Substitutions in a 70-residue minibinder against a DUF1795 domain-containing protein

The target is a bacterial DUF1795 domain-containing protein.

Target sequence: MRSAPFLLGLALLAAPAGASEKTMPSSDPVSAAARFKGPAGWQRDAGSFGADAFVTFSSGTLRLRVQLLGGKGSRYATAKEFLASPEAKSGGKAAVGKTTTVGRRKFKVYERTSEAPTGAPGAMGPGSSDTVDERFAVVPAGKTFFVLSYSRRNEVPAEAPLDLGVWTKFLASFQPR

Starting binder: GEPKYVILERRLPASKRGASYAEFERIAKQIVRRFNARNRARGRRRYELLFFPPMPIQGEYWLQANLERL

The predicted pose of the binder on its target:
């Protein structure tokens, strides 16, 4: 089995071989609607699904996601509809009293925890699943809105708390156009 | 005890690139039915599907089925 996170890091170091310092602008709808900078060395993937669009940055068990939602044809027409949905409410607690800075604005941070089975089918229970910690913020942008999330699947039982430095740096870089 | 919230992820076949949310829902419900059948066989709780966002990862779409224990 390959060490995909390590290979991704090596590929990124090799691909821009100094002579390719220019980074071409992304053409995906999320990047068209916002400026942001993904963490160095992480794999970036983009996709659209109906009226919605997504960018994921990943490194091992860590994921940063940007969802562009809202408007006609979106899974959630408004940020209020999203926040009332099971997608925003499942798995945890609103971060009541907690805020984070996105660009120059402050937003509530929501937190949740889920479990992911680690083995063959039916391997649920203590020691047979990883916890998945996630936090997210909702950033309105006119008729659309962004959901910014950061998650880690914890592959060891006593995993250290999620490192929020990557999250904070990413959020500071995020500016809807 | 059994977890309250469970995530099941599946890589979608290339033929499902561009599938609708209705097709994603159909696939997610199949995943949940199979999971619940295995749980029932082991005397474990049932789970309901809450949401199933598409996730572009490594050039593929992954369906992430998010479940809550009943």
């Amino acid at each position: 089995m390959r060490s995909a996170p390590f290979l991704l890091g090596l590929a990124l170091l090799a691909a821009p071989a100094g002579a390719s310092e220019k980074t071409m602008p992304s053409s995906d709808p999320v990047s068209a609607a916002a400026r942001f900078k993904g963490p160095a060395g992480w794999q970036r993937d983009a996709g659209s699904f109906g009226a919605d669009a997504f960018v994921t940055f990943s490194s091992g068990t860590l994921r940063l996601r940007v969802q562009l939602l809202g408007g006609k044809g979106s899974r959630y027409a408004t940020a209020k509809e999203f926040l009332a949905s099971p997608e925003a409410k499942s798995g945890g607690k609103a971060a009541v009293g907690k805020t984070t800075t996105v660009g120059r604005r402050k937003f509530k941070v929501y937190e949740r925890t889920s479990e992911a089975p680690t083995g063959a089918p039916g391997a649920m229970g203590p020691g047979s699943s990883d916890t998945v910690d996630e936090r997210f913020a909702v950033v309105p942008a006119g008729k659309t809105f962004f959901v910014l999330s950061y998650s880690r699947r914890n592959e060891v039982p006593a995993e250290a708390p999620l490192d929020l430095g990557v999250w904070t740096k990413f959020l500071a870089s995020f500016q809807p156009r | 005890g059994e977890p309250k919230y469970v995530i099941l992820e599946r890589r979608l076949p290339a033929s499902k690139r561009g599938a609708s949310y209705a097709e994603f829902e159909r696939i997610a419900k199949q995943i949940v039915r199979r999971f619940n059948a295995r749980n029932r066989a082991r005397g474990r709780r049932r789970y309901e599907l809450l949401f199933f966002p598409p996730m572009p990862i490594q050039g593929e779409y992954w369906l992430q089925a998010n479940l809550e224990r009943l």

All structures and binding effects described here are computed predictions, and none has been measured.

Round 1. For the V6H variant, binding to the target probably deteriorates sharply. V6, on the binder's first strand, rests against target P117. With histidine there, no reliable bound arrangement emerges, so there are no new contacts to compare. A bulkier, more polar ring may fit poorly beside the proline.

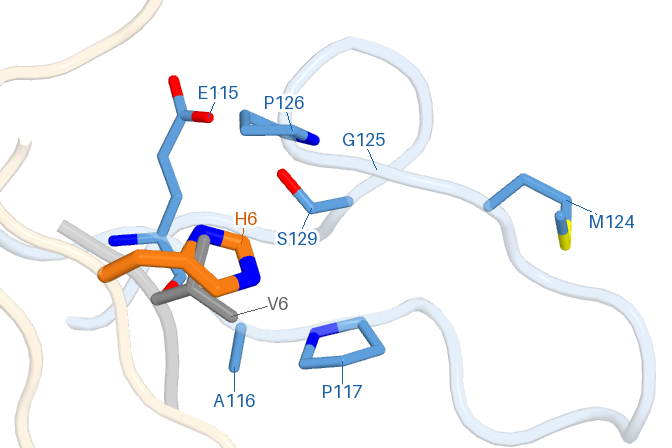
V6H near target E115, P117 and M124, with the old side chain in gray, the new one in orange and target residues in blue. Each close-up shows one of several predicted models, with close polar atoms joined by dashes; some don't hold up in repeat predictions, and the text doesn't count them.

Round 2. P3L likely makes a much poorer binder than the template (the best design so far). P3, in the binder's N-terminal loop, lies against target E115 and M124. Leucine keeps E115 but trades M124 for S129. Losing the nonpolar contact with methionine may matter, as may losing proline's rigidity just ahead of the strand.

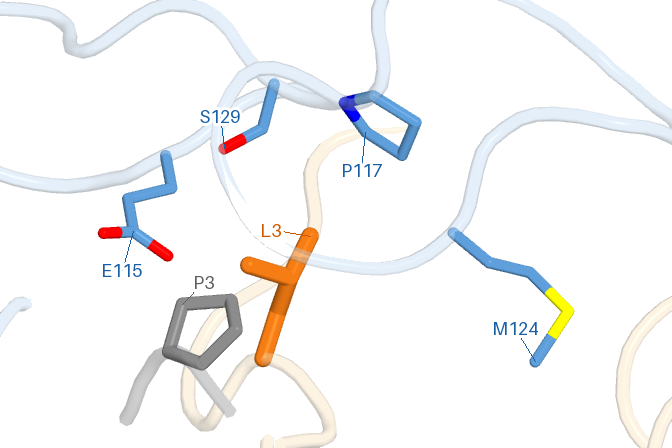
P3L with target E115, P117, M124 and S129.

Round 3. Judged against the template, Y5H is predicted to diminish binding. Binder Y5 touches target S90, G91 and S114, while its backbone hydrogen bonds to that of E115, joining the first strand to a target strand. Histidine keeps all this and adds a hydrogen bond to the G91 backbone. The contacts alone don't explain the decline, though partly burying a polar ring may cost more than the new bond repays.

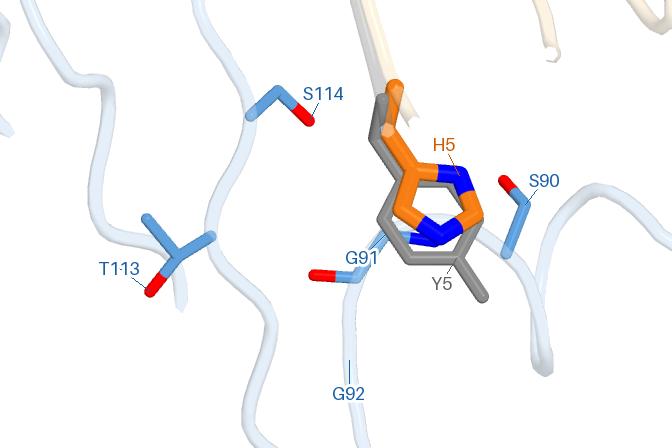
Y5H with target S90, G91 and S114.

Round 4. The binder with R42F is a weaker predicted hit than the template. R42, on the binder's helix, only grazes target P121 and G122, whereas phenylalanine settles against M124. That looks like a sensible hydrophobic pairing, so the cause may lie elsewhere, perhaps in replacing a charge at a largely exposed position.

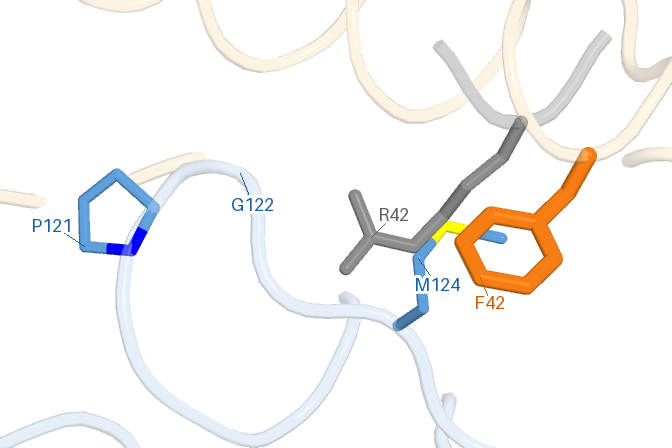
R42F with target P121, G122 and M124.

Round 5. The expected effect of I57R on binding is a large reduction. I57, on the binder's third strand, leans against target R63. Arginine brings its own positive charge close to that residue, and repulsion plausibly adds to the cost of losing isoleucine's branched, strand-favoring shape.

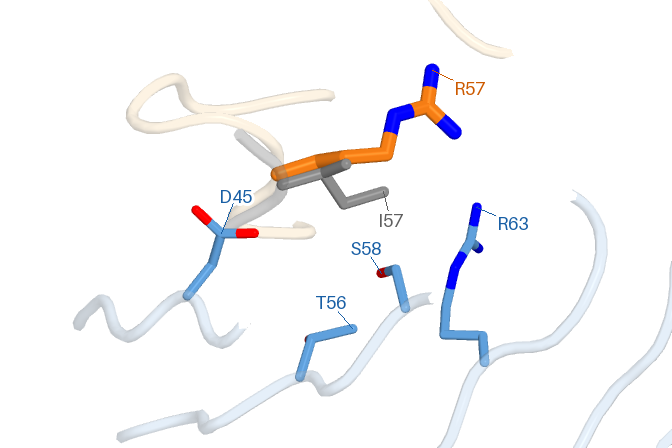
I57R with target D45, T56 and R63.

Round 6. It seems that Q58G, placed in the template, is favorable to predicted binding. Binder Q58 sits in the loop after the third strand and hydrogen bonds to target D45 through its backbone. Glycine keeps that bond, while neighboring G59 loses its own to D45. With no contact gained, the benefit may come from glycine's ability to adopt turn geometries that strain other residues. Q58G becomes the template.

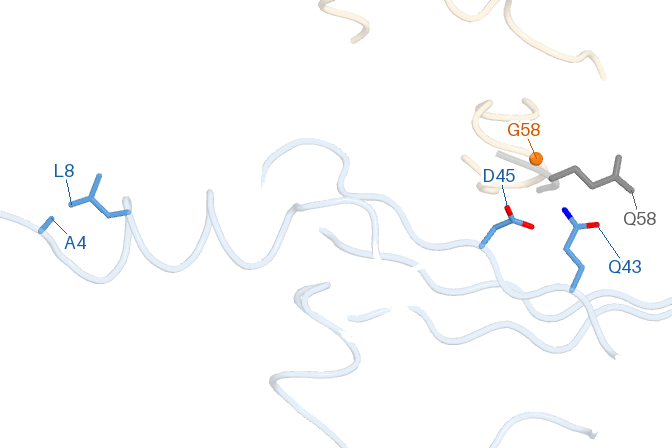
Q58G with target Q43 and D45.

Round 7. For the Y5S variant, binding probably persists about unchanged. Serine keeps the contact with target S114 and the backbone pairing with E115, but no longer reaches S90 or G91. Binder R44 also loses its hydrogen bond to the target M124 backbone. This suggests that the tyrosine ring contributes little overall. The template keeps Y5 for now.

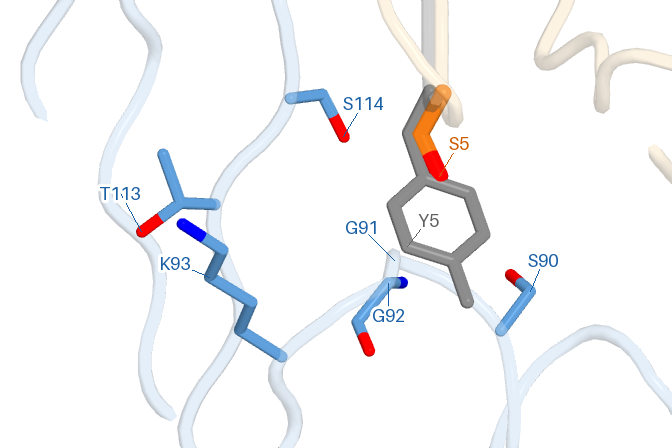
Y5S with target S90, G91 and S114.

Round 8. Y5L likely gives a better binder than the template. Leucine retains target S90, S114 and the E115 backbone pairing, and exchanges G91 for R112. Binder F51 also moves from target P86 to R112, while binder V6 and P56 lose touch with target P117 and G47, respectively. Leucine and F51 may together cover the aliphatic part of R112. Given the histidine and serine results, the site seems to reward a nonpolar fit more than a ring or a polar group. The template now carries Y5L+Q58G.

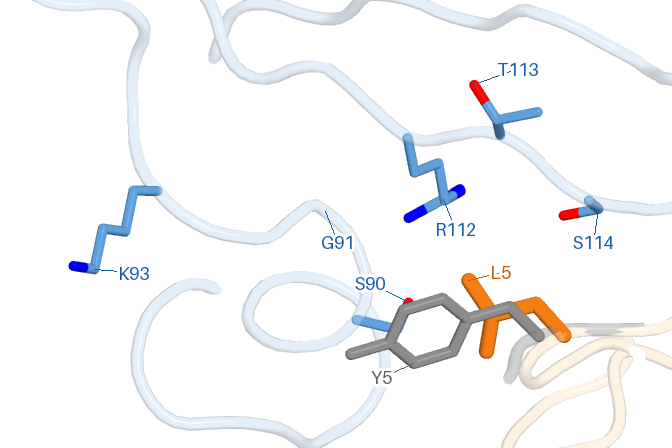
Y5L with target S90, R112 and S114.

Round 9. Judged against the template, I57A confers greatly diminished binding in the prediction. In this template, I57 only brushes target Q43, D45, T56 and R63. Alanine contacts R63, but the binder sits differently: V6 regains target P117, while L5 loses R112, F35 loses G122 and Y21 loses its hydrogen bond to D52. Since both arginine and alanine fare badly, isoleucine may matter chiefly for holding the strand in shape.

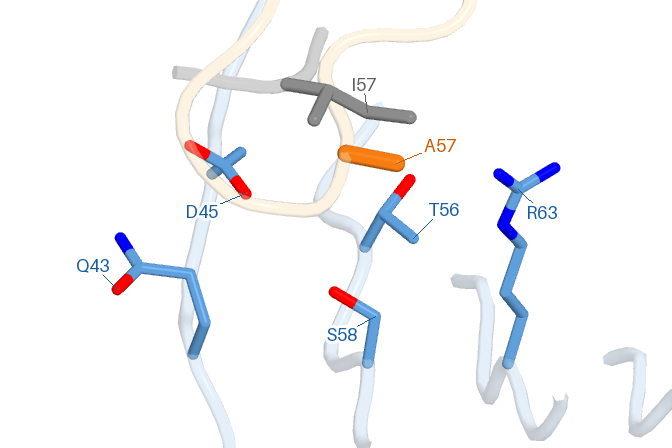
I57A with target Q43, D45, T56 and R63.

Round 10. With F35N, the binder is expected to be a far weaker hit than the template. F35 projects from the helix onto target loop residues G122 and M124. The asparagine variant cannot be placed on the target with any certainty. A small polar amide is presumably a poor replacement for the broad nonpolar surface that phenylalanine offers methionine.

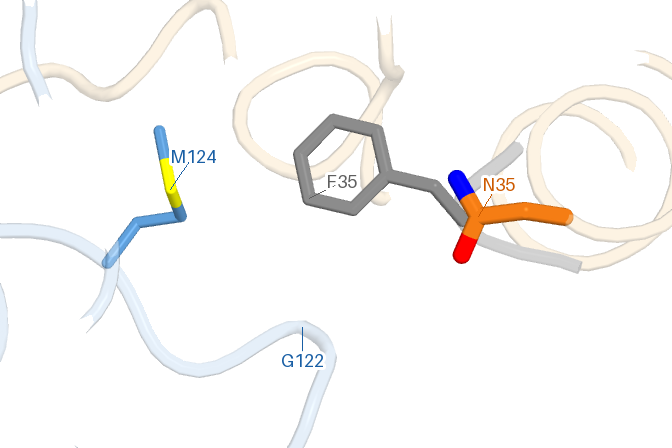
F35N laid onto the earlier design's pose, with target G122 and M124.

Round 11. The modelled effect of Y21E on binding is a steep reduction. Y21, also on the helix, contacts target F49, D52 and R75 and hydrogen bonds to D52. Glutamate keeps only F49. Elsewhere, binder L5 and F51 leave target R112 and binder Y61 leaves F49, although the contacts lost in round 8 return. Glutamate removes both an aromatic face and a hydrogen bond donor, and its charge probably sits badly near D52.

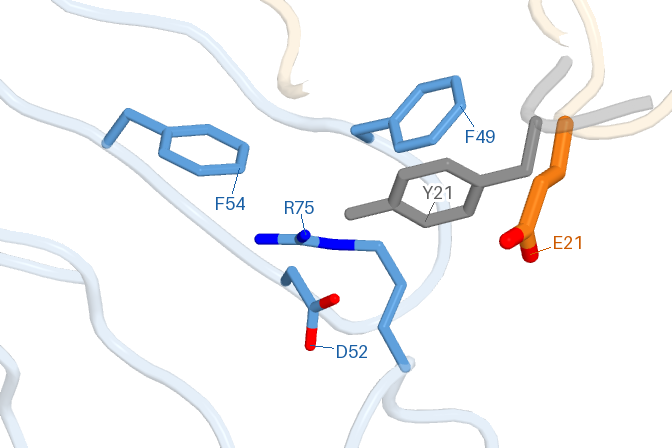
Y21E with target F49, D52 and R75.

Round 12. M55E appears strongly unfavorable to computed binding. M55, on the third strand, lies along target R65. Glutamate keeps that contact and adds a salt bridge, but the binder changes position, with R38 losing target P121 and F51 losing R112. The charge pair may not repay the cost of stripping water from glutamate, or may pull the rest of the interface out of line.

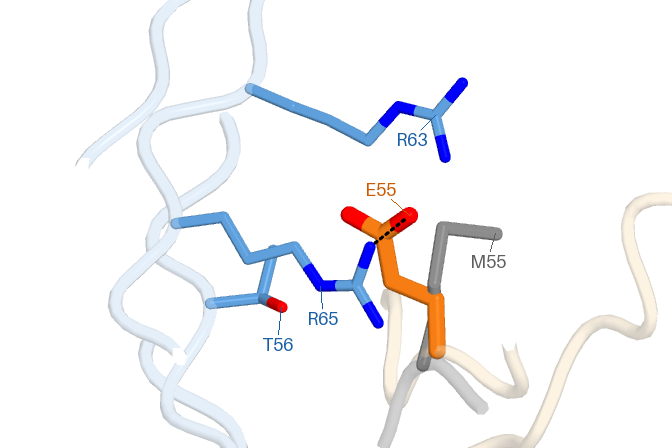
M55E with target T56, R63 and R65.

Round 13. For the P3R variant, binding probably deteriorates greatly. Where proline touches target E115 and M124, arginine finds no lasting partner. Binder K4 gains a salt bridge to E115, L5 reaches G91 and V6 regains P117, while F51 loses R112. Both replacements for P3 give up M124 and the ring's backbone constraint, which suggests that proline's compact, rigid shape is what counts.

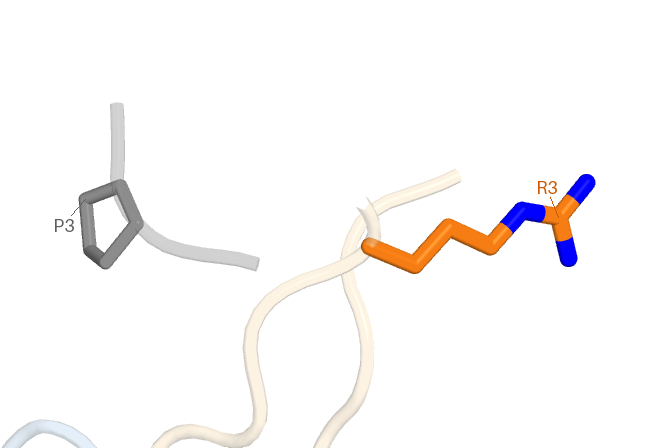
P3R, with the old binder laid onto the new pose and no target residue close enough to draw.

Round 14. Y61S is likely a far poorer binder than the template. Y61, on the binder's fourth strand, covers target G47 and F49 and hydrogen bonds to the S48 backbone. The serine variant yields no dependable model of the complex. Although serine keeps a hydroxyl, it is probably too short to reach S48, and it has no ring to lay across the target strand.

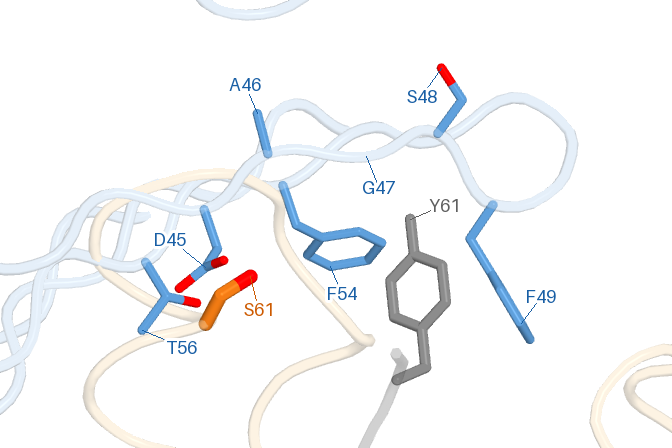
Y61S laid onto the earlier design's pose, with target G47, S48 and F49.

Round 15. Judged against the template, R11K confers essentially no predicted change in binding. Neither side chain makes a persistent contact with the target from this first-strand position. Exchanging one long, positive residue for another presumably disturbs little, and the template keeps R11.

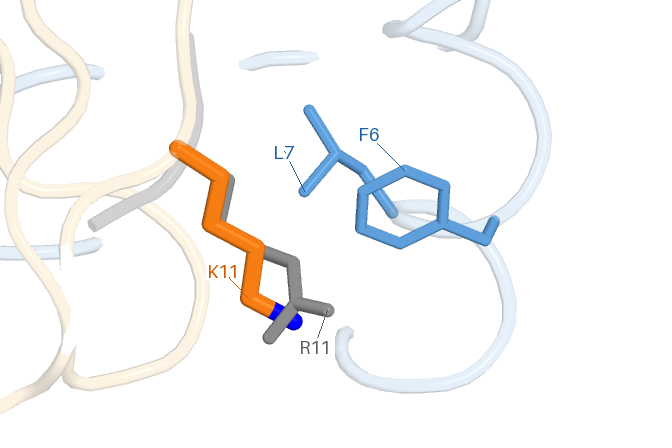
R11K with target F6 and L7.

Round 16. The binder with F51S comes out as a weaker predicted hit than the template. F51, on the second strand, contacts target E87 and R112, and serine retains only E87. An aromatic ring can meet arginine through nonpolar and cation-pi interactions that serine cannot supply, which fits the idea that covering R112 helps.

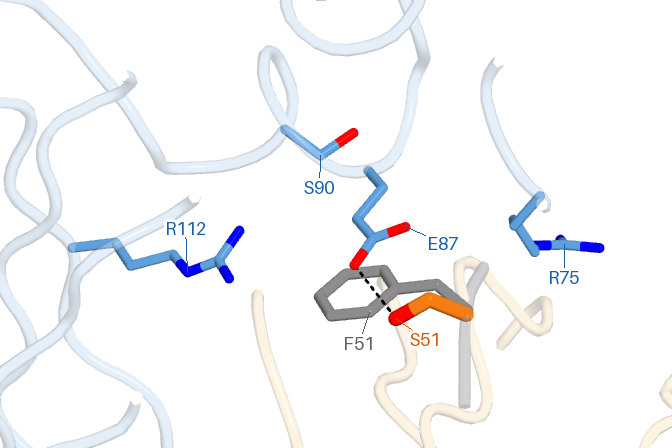
F51S with target E87, S90 and R112.

Round 17. The computed effect of R10Q on binding is a reduction. Neither arginine nor glutamine consistently touches the target from this first-strand position. Elsewhere, binder P56 regains target G47 and binder Y61 loses F49. These contacts offer no clear explanation, and the effect may be indirect, through the binder's fold or charge.

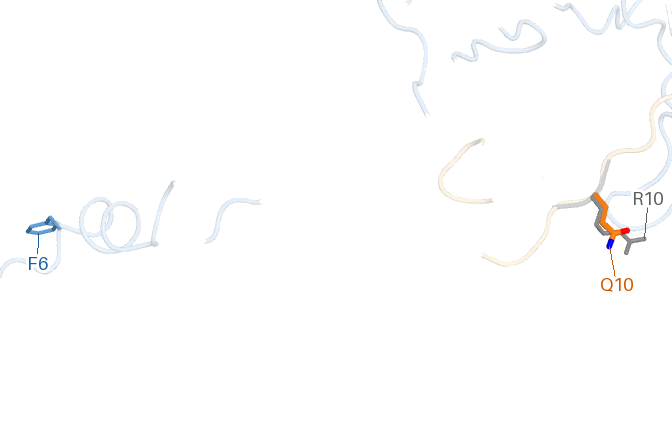
R10Q with target F6.

The best design overall is Y5L+Q58G. It is predicted to bind far better than the starting binder, and its interface is modelled with confidence.

Final binder: GEPKLVILERRLPASKRGASYAEFERIAKQIVRRFNARNRARGRRRYELLFFPPMPIGGEYWLQANLERL

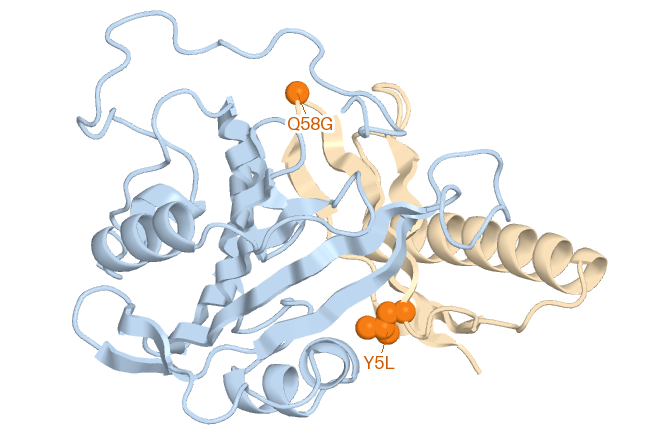
The final complex, with the target in pale blue, the binder in pale orange and the side chains that differ from the start as orange spheres.

The predictions favor a binder whose first strand pairs with the target backbone at E115, through positions 5 and 7. Leucine is the best residue tried at binder position 5, where it joins aromatic F51 against target R112. Along the same strand, I7 meets target S114 and V132, L8 meets P117 and E9 forms a salt bridge with R63, though none of these three is varied here.

Around target F49, the predictions favor aromatic side chains: binder Y21 and Y61, which also hydrogen bond to target D52 and the S48 backbone, with the untested F24 and P54 alongside. The target loop bearing G122 and M124 seems to want nonpolar cover from binder F35 and a compact proline at position 3. Near target D45, R63 and R65, the favored binder residues are methionine at 55, isoleucine at 57 and glycine at 58, with P56 hydrogen bonding through its backbone to target T56.

The changes to avoid, by these predictions, are small or charged replacements for the binder's aromatics at 21, 35, 51 and 61, histidine at 5 or 6, and a positive charge beside target R63. Binder V6, R10 and I57 are worth keeping despite little or no direct contact in the final design. An extra contact is not enough reason for a substitution either, since Y5H adds a hydrogen bond, R42F a hydrophobic contact and M55E a salt bridge, and each is predicted to bind less well.